# Fitting a helical minibinder to an ACT domain

The binder covered a patch of β-sheet and neighbouring loops on an ACT domain-containing protein from Anaerosphaera. This surface offered aromatic and aliphatic side chains bordered by polar and charged ones, and the 77-residue minibinder lay against it with its second and third helices. All structures and binding outcomes here were computed, and none was measured.

Target sequence: MVKQLTVFIENKPGSLHKVTEILGKNNINTVTFSLADTTDFGLLRMIVSDPERARECLKGELISTHLNDVIVVQTDRTSESMFKLVSACKDYNIQYMYVWSSRGEATGVVLKVTEGEEAEKLLKDLGFKVLNEKEAYLL

Starting binder sequence: GPNREPEELDEELLRILRYALRVLREDPTEEAFQDAKYEIVRFIDKYEDSFTPEQRKIVIALYKLLKKNLILVLESR

Backbone model:
Amino acid sequence: MVKQLTVFIENKPGSLHKVTEILGKNNINTVTFSLADTTDFGLLRMIVSDPERARECLKGELISTHLNDVIVVQTDRTSESMFKLVSACKDYNIQYMYVWSSRGEATGVVLKVTEGEEAEKLLKDLGFKVLNEKEAYLL
Amino acid sequence: GPNREPEELDEELLRILRYALRVLREDPTEEAFQDAKYEIVRFIDKYEDSFTPEQRKIVIALYKLLKKNLILVLESR
């Protein structure tokens, strides 16, 4: 599985900009992200080049984070491929999912699943292209 | 939809509240406040789509309280 960085975003002007500034100054690249926005706070969920160092840099600036294990699948952009992926996970609880388009032909899909190790093994056994951290970063 | 999560969520919220209160009373150090804030973000990340509005306000208030006390400790050094 791949380490995802979750960043707690306070509902104040400039909170998101500060996170991006800190990561940029520390040469931490963002592959993709998703913002789960509420009226009271935001959760910025990210795939970054160095999640452990990103956490330490943000902690030093009093920005709280959490590291999660997520599944990353490479697929094409078709509705059929998305349906197959979701159907393969039908017996698991998908907490959330987000996607990005890489250069070229591929789409990356990030999945947070409660029983992540079992779900990852199932997806591999079914022939899905499940990525490791290096592959997800280079997609 | 949600499963049987209301009871589990309430139990975890109580655990997080007791943990934060223990840090405030017994271990008010920079490291302990940072660890408690990390645990709150883990809890939020796990349950954010399941909070009631009241639970969400409690969790945010707890986070802000720990952050305020962390700042006070850092300023006293």
């Amino acid at each position: 599985m791949v380490k995802q960085l979750t960043v707690f975003i306070e509902n104040k002007p400039g909170s998101l900009h500060k996170v991006t500034e800190i990561l940029g100054k520390n040469n931490i690249n963002t592959v993709t992200f998703s913002l789960a926005d509420t009226t009271d706070f935001g959760l910025l969920r990210m795939i970054v080049s160095d999640p452990e160092r990103a956490r330490e840099c943000l902690k030093g600036e009093l920005i709280s984070t959490h590291l999660n294990d997520v599944i990353v699948v490479q697929t094409d952009r078709t509705s059929e491929s998305m349906f197959k992926l979701v159907s393969a996970c039908k017996d698991y609880n998908i907490q959330y999912m987000y996607v990005w388009s890489s250069r070229g032909e591929a789409t990356g899909v990030v999945l947070k699943v409660t029983e992540g190790e079992e779900a990852e093994k199932l997806l591999k056994d079914l022939g899905f292209k499940v990525l490791n951290e290096k592959e997800a970063y280079l997609l | 939809g949600p499963n049987r999560e209301p009871e589990e969520l309430d139990e975890e919220l109580l655990r997080i509240l007791r943990y934060a209160l223990r840090v405030l009373r017994e271990d008010p150090t920079e490291e302990a406040f940072q660890d408690a804030k990390y645990e709150i973000v883990r809890f939020i990340d796990k349950y954010e789509d399941s909070f009631t509005p009241e639970q969400r306000k409690i969790v945010i208030a707890l986070y802000k309280l720990l952050k305020k006390n962390l700042i006070l400790v850092l300023e006293s050094r």

Every mutation was made in the binder, on the running best, which was initially the starting design.

## Trial 1: Positions 41 and 46

Changing V to Q at position 41 and K to N at position 46 was predicted to be very harmful. On helix 2, V41 had rested against target F8, S64 and T65, while K46 had a backbone hydrogen bond with target Q95. The variant had no reliable pose, and neither mutation could be blamed alone.

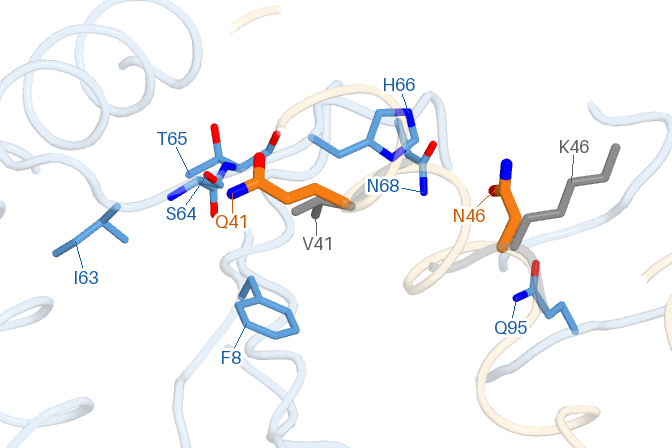
V41Q and K46N overlaid on the earlier pose near target F8, S64 and Q95, with old side chains gray, new ones orange and target residues blue. Dashes in these pictures mark polar contacts in a single prediction; the text counts only contacts that most of the models share.

## Trial 2: Position 48

E to S at position 48 was predicted to be harmless, with no real gain. The loop glutamate had paired with target R45 and touched target L43, whereas serine only grazed target F41 and L43. That salt bridge appeared dispensable. The starting design was kept.

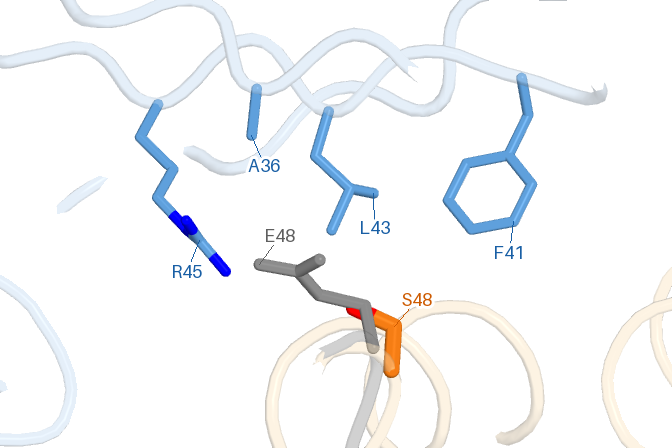
E48S beside target F41, L43 and R45.

## Trial 3: Positions 41 and 46

V to N at position 41, with K to Q at position 46, was predicted to be severely harmful. No convincing complex emerged. As in trial 1, a polar amide beside target F8 may have been a poor substitute for valine, but position 46 had again changed too.

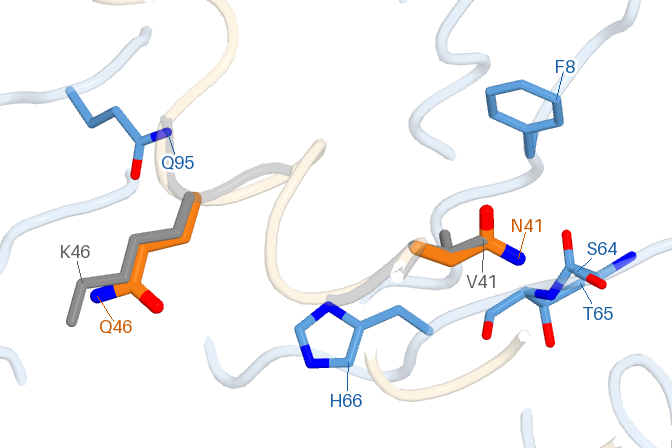
V41N and K46Q overlaid on the earlier pose near target F8, S64 and Q95.

## Trial 4: Positions 41 and 56

The pairing of V to T at position 41 and R to D at position 56 was predicted to be very harmful, leaving the placement uncertain. Threonine preserved valine's shape but added a hydroxyl. On helix 3, R56 had formed a salt bridge with target D40 and leaned on target F41, so aspartate may have introduced repulsion.

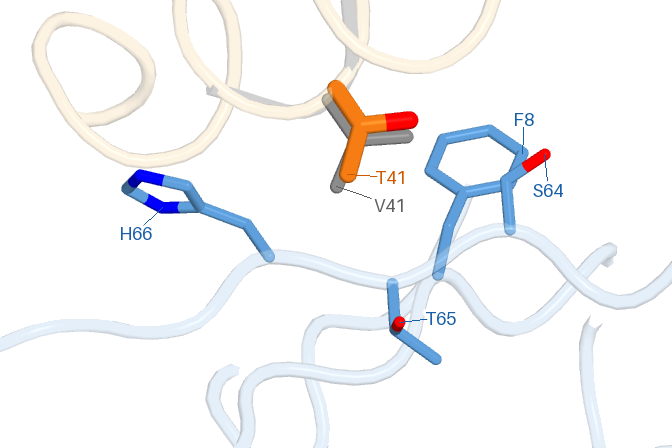
V41T overlaid on the earlier pose near target F8, S64 and T65.

## Trial 5: Position 56

Alone, R to N at position 56 was predicted to be strongly harmful. The binder no longer docked convincingly. Asparagine lacked both the charge that had paired with target D40 and the hydrocarbon stretch available to target F41, and this trial could not separate those losses.

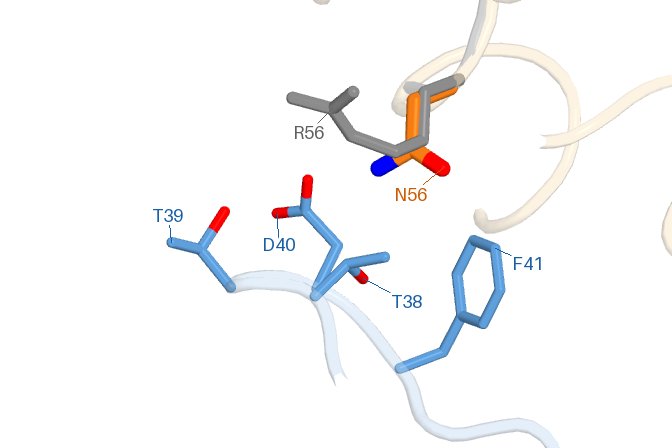
R56N overlaid on the earlier pose near target D40 and F41.

## Trial 6: Positions 41 and 63

V to H at position 41 together with Y to T at position 63 was predicted to be highly harmful. Both original residues had touched target F8 and S64, with Y63 on helix 3 also hydrogen bonding to S64. Disturbing this shared patch from both helices may explain why no dependable pose remained.

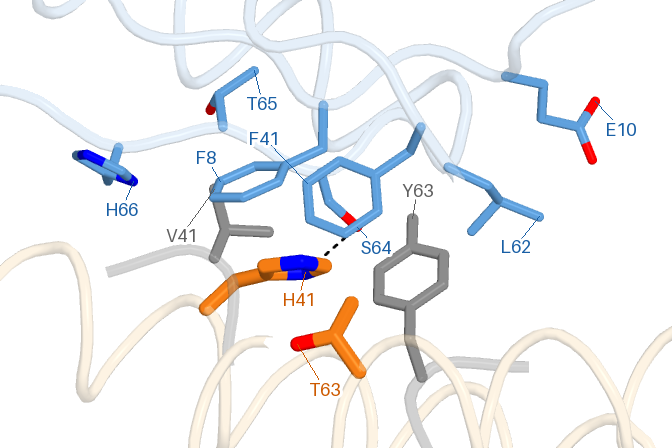
V41H and Y63T near target F8, S64 and T65.

## Trial 7: Position 37

Swapping K to R at position 37 was predicted to be harmless. Arginine preserved this helix 2 residue's hydrogen bond to target S64 and added one to the backbone of target L62. The extra bond brought no clear benefit, and the mutation was not retained.

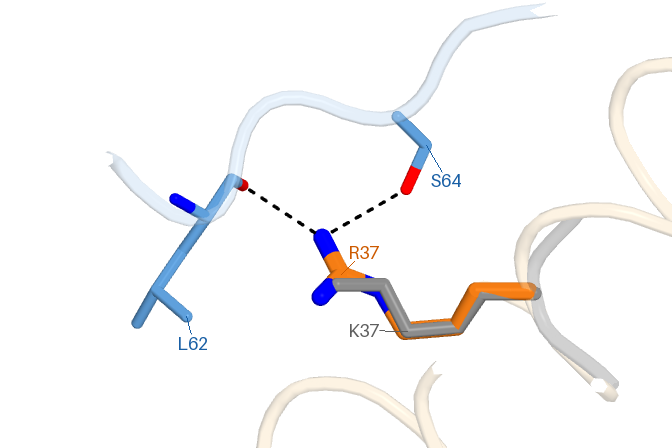
K37R beside target L62 and S64.

## Trial 8: Position 42

R to D at position 42 was predicted to be harmful. R42 on helix 2 had lain against target H66, and the variant could not be placed reliably. Aspartate may have been unfavourable a turn away from the binder's own acidic D45, though the contacts did not establish a cause.

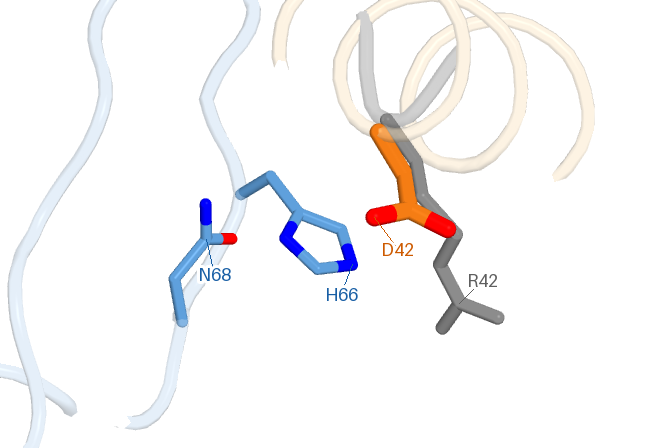
R42D near target H66 and N68.

## Trial 9: Positions 48 and 56

Combining E to Y at position 48 with R to M at position 56 was predicted to be harmless. Both salt bridges, to target R45 and D40, disappeared. Tyrosine spread over target A36, T38, F41 and L43 and hydrogen bonded to the target's D37 backbone, while methionine stayed against F41. Nonpolar contact may have compensated for the lost charges. The starting design remained the running best.

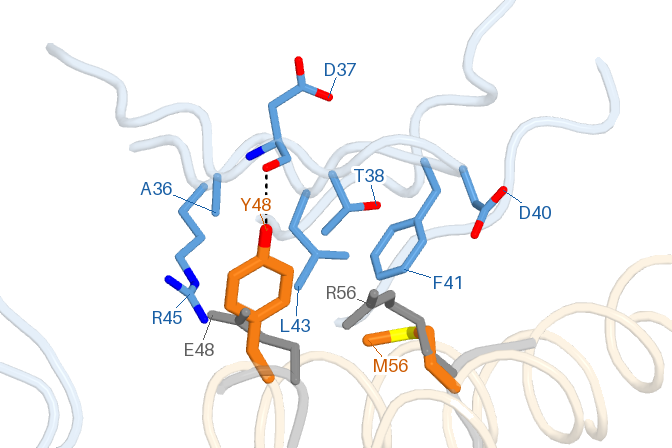
E48Y and R56M among target A36, D37, D40, F41 and R45.

## Trial 10: Position 63

Y to F at position 63 was predicted to be very harmful. Removing only the hydroxyl, which had bonded to target S64, left no trustworthy pose. This suggested that the ring beside target F8 also needed a polar group.

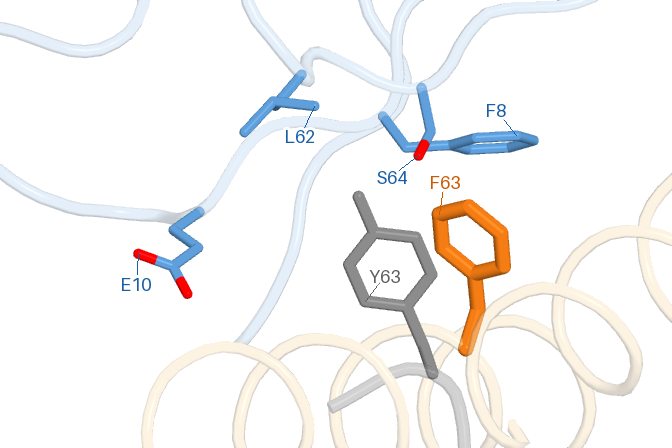
Y63F near target F8, E10 and S64.

## Trial 11: Positions 41 and 63

V to R at position 41, alongside Y to A at position 63, was predicted to be severely harmful. The complex became uncertain. Arginine brought bulk and charge to valine's place beside target F8, while alanine removed the ring and its bond to target S64. Either could have been responsible.

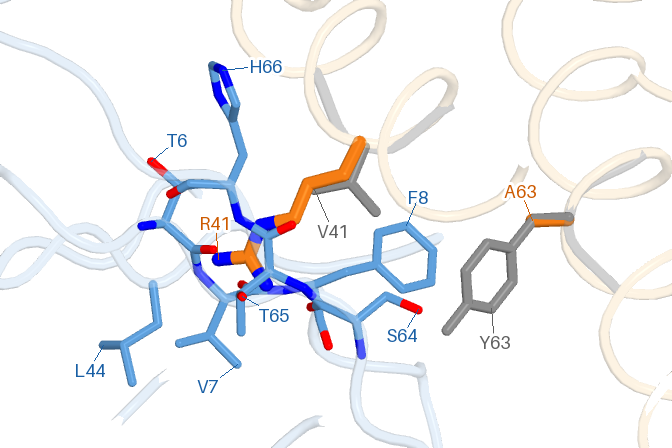
V41R and Y63A overlaid on the earlier pose near target F8, S64 and T65.

## Trial 12: Position 37

K to L at position 37 was predicted to be very helpful. Lysine's hydrogen bond to target S64 vanished, and leucine scarcely reached that residue. Binder Y63 switched its hydrogen bond from S64 to target E10, and binder Y38 gained contact with target R55. Leucine may have stabilised the helix or let the binder settle differently, since its own contact explained little. This variant became the running best.

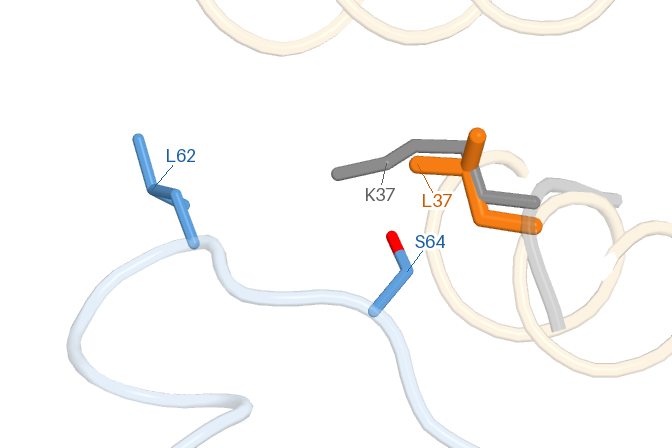
K37L beside target L62 and S64.

## Trial 13: Position 56

On this new background, R to V at position 56 was predicted to be harmless. Arginine had touched target D40 and F41, by now without a salt bridge, and valine touched only D40. Binder I60 shifted from D40 toward target F8, and binder Y63 lost its bond to target E10. Positive charge seemed unnecessary at 56, but the running best was unchanged.

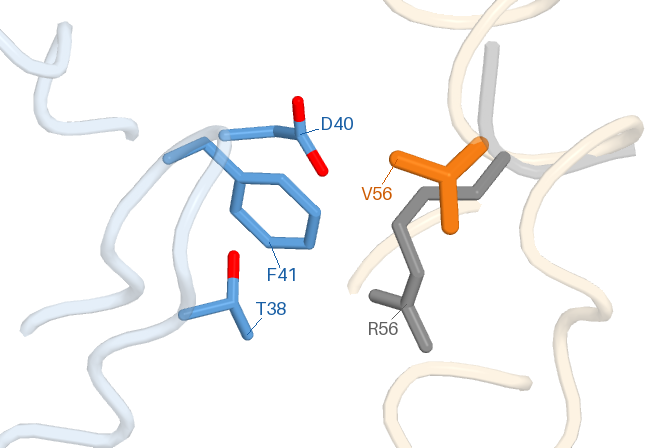
R56V beside target T38, D40 and F41.

## Trial 14: Position 67

Changing K to S at position 67 was predicted to be strongly harmful. From helix 3, lysine had formed a salt bridge with target E10, lain against target L62 and hydrogen bonded to its backbone. Serine was probably too short to do this work, and no credible pose was found.

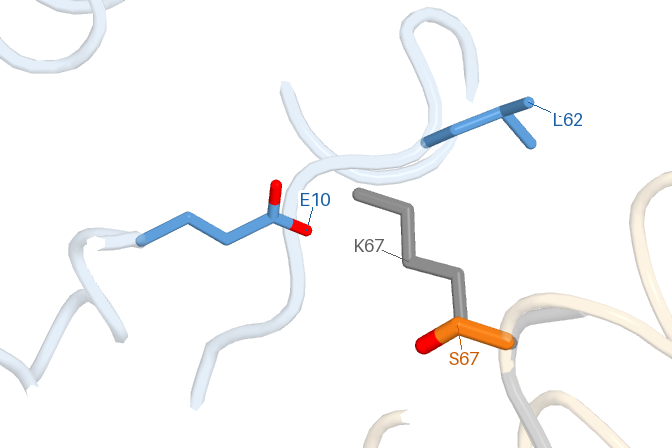
K67S overlaid on the earlier pose near target E10 and L62.

## Trial 15: Positions 44 and 56

I to A at position 44, with R to V at position 56, was predicted to be helpful. On helix 2, alanine gave up isoleucine's contact with target F8 but kept F41 and L43. Valine touched target T38, D40 and F41, while binder V41, E48 and F51 gained contacts with target T6, A36 and F41, respectively. Since V56 alone had made little difference, A44 probably contributed, perhaps by allowing a closer fit. Both mutations were carried forward.

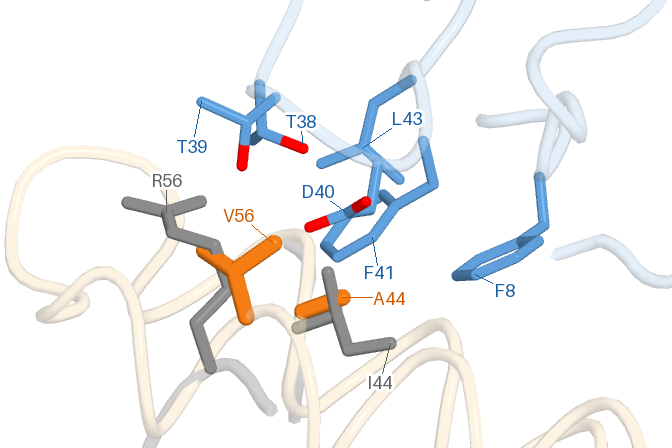
I44A and R56V among target F8, T38, D40, F41 and L43.

## Trial 16: Positions 42 and 63

R to G at position 42 plus Y to H at position 63 was predicted to be helpful. Glycine nearly abandoned target H66. Histidine lost contact with target E10 but kept F8 and the hydrogen bond to S64 that tyrosine had regained, consistent with a preference for a polar ring.

Elsewhere, binder Y38 bonded to the target's L67 backbone, and binder D45 exchanged its bond with target Q95 for bonds to N68 and Y96. Neither mutation could be credited separately, and both joined the running best.

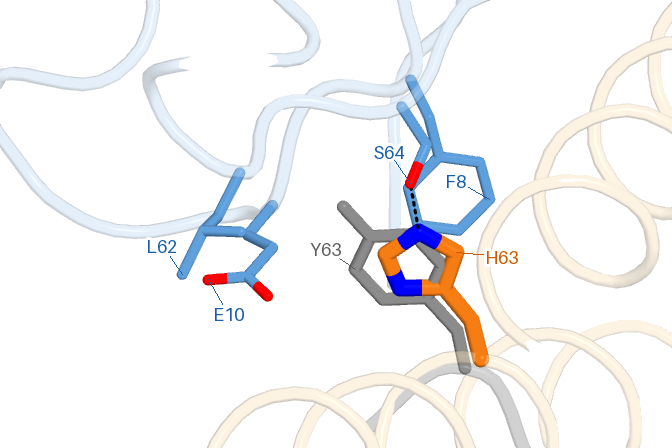
Y63H beside target F8, E10 and S64.

## Trial 17: Positions 44 and 71

A to R at position 44 with I to V at position 71 was predicted to be very harmful, and the pose became unreliable. Arginine may have crowded alanine's nonpolar site against target F41 and L43. However, valine also shortened a helix 3 side chain that had touched target L62, so the cause remained unresolved.

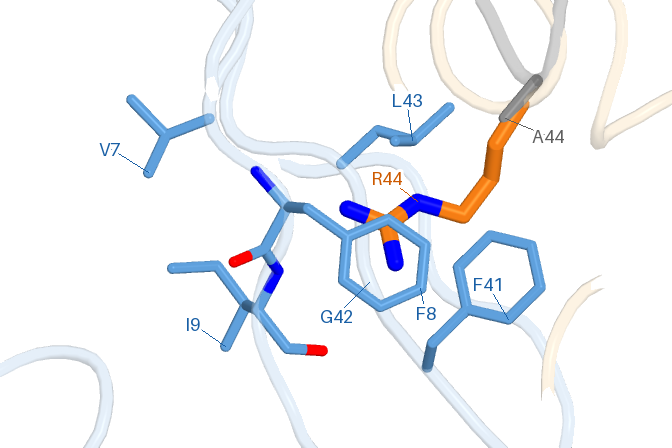
A44R overlaid on the earlier pose near target F8, F41 and L43.

## Trial 18: Positions 34 and 74

Q to D at position 34 and L to K at position 74 were together predicted to be harmless. Residue 34 on helix 2 still touched target K59, without forming a salt bridge, and residue 74 on helix 3 still touched target L62. These outer positions appeared tolerant, but neither mutation was kept.

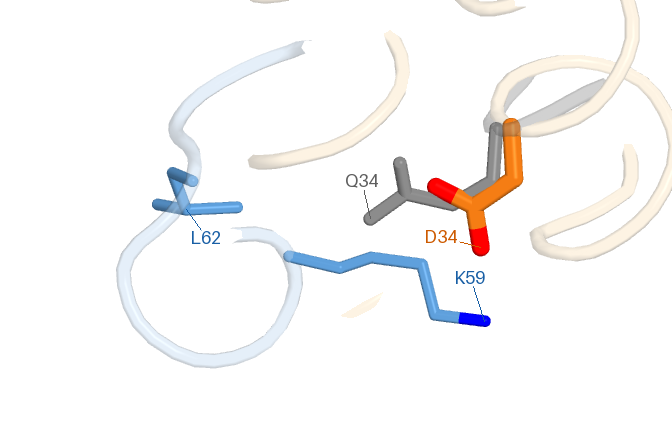
Q34D near target K59 and L62.

## The final design and what the target wants

The best design came from trial 16 and carried L37, G42, A44, V56 and H63. It had a confidently modelled interface and was predicted to bind far better than the start.

Final binder sequence: GPNREPEELDEELLRILRYALRVLREDPTEEAFQDALYEIVGFADKYEDSFTPEQVKIVIALHKLLKKNLILVLESR

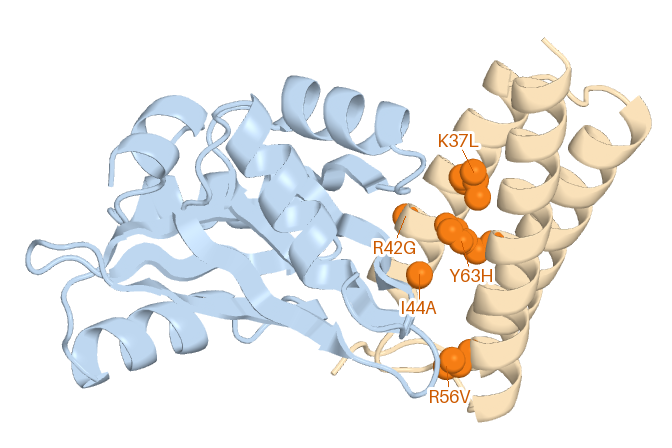
The final complex, with the target pale blue, the binder pale orange and side chains that differ from the start shown as orange spheres.

The predictions favoured compact nonpolar side chains over target F8, F41 and L43, supplied by binder V41, A44, V56 and I60. Every replacement of V41 was predicted to be harmful, although each was polar or charged and came with another mutation. Alanine or isoleucine fitted at 44, where arginine was suspect. At 56, valine, arginine and, alongside Y48, methionine were tolerated, while short polar residues fared badly.

Around that centre, the models favoured a hydrogen-bonding ring, histidine or tyrosine, at binder position 63 near target F8 and S64, and lysine at 67 reaching target L62. Leucine was preferred to lysine or arginine at 37. Binder Y38 and D45 held polar contacts, the latter with target R45, N68 and Y96, but neither was tested by mutation.

Binder positions 34, 48 and 74 looked more permissive, and individual salt bridges were often expendable. The predictions argued most directly against D42, N56, F63 and S67 in the binder, each of which was harmful as a single mutation.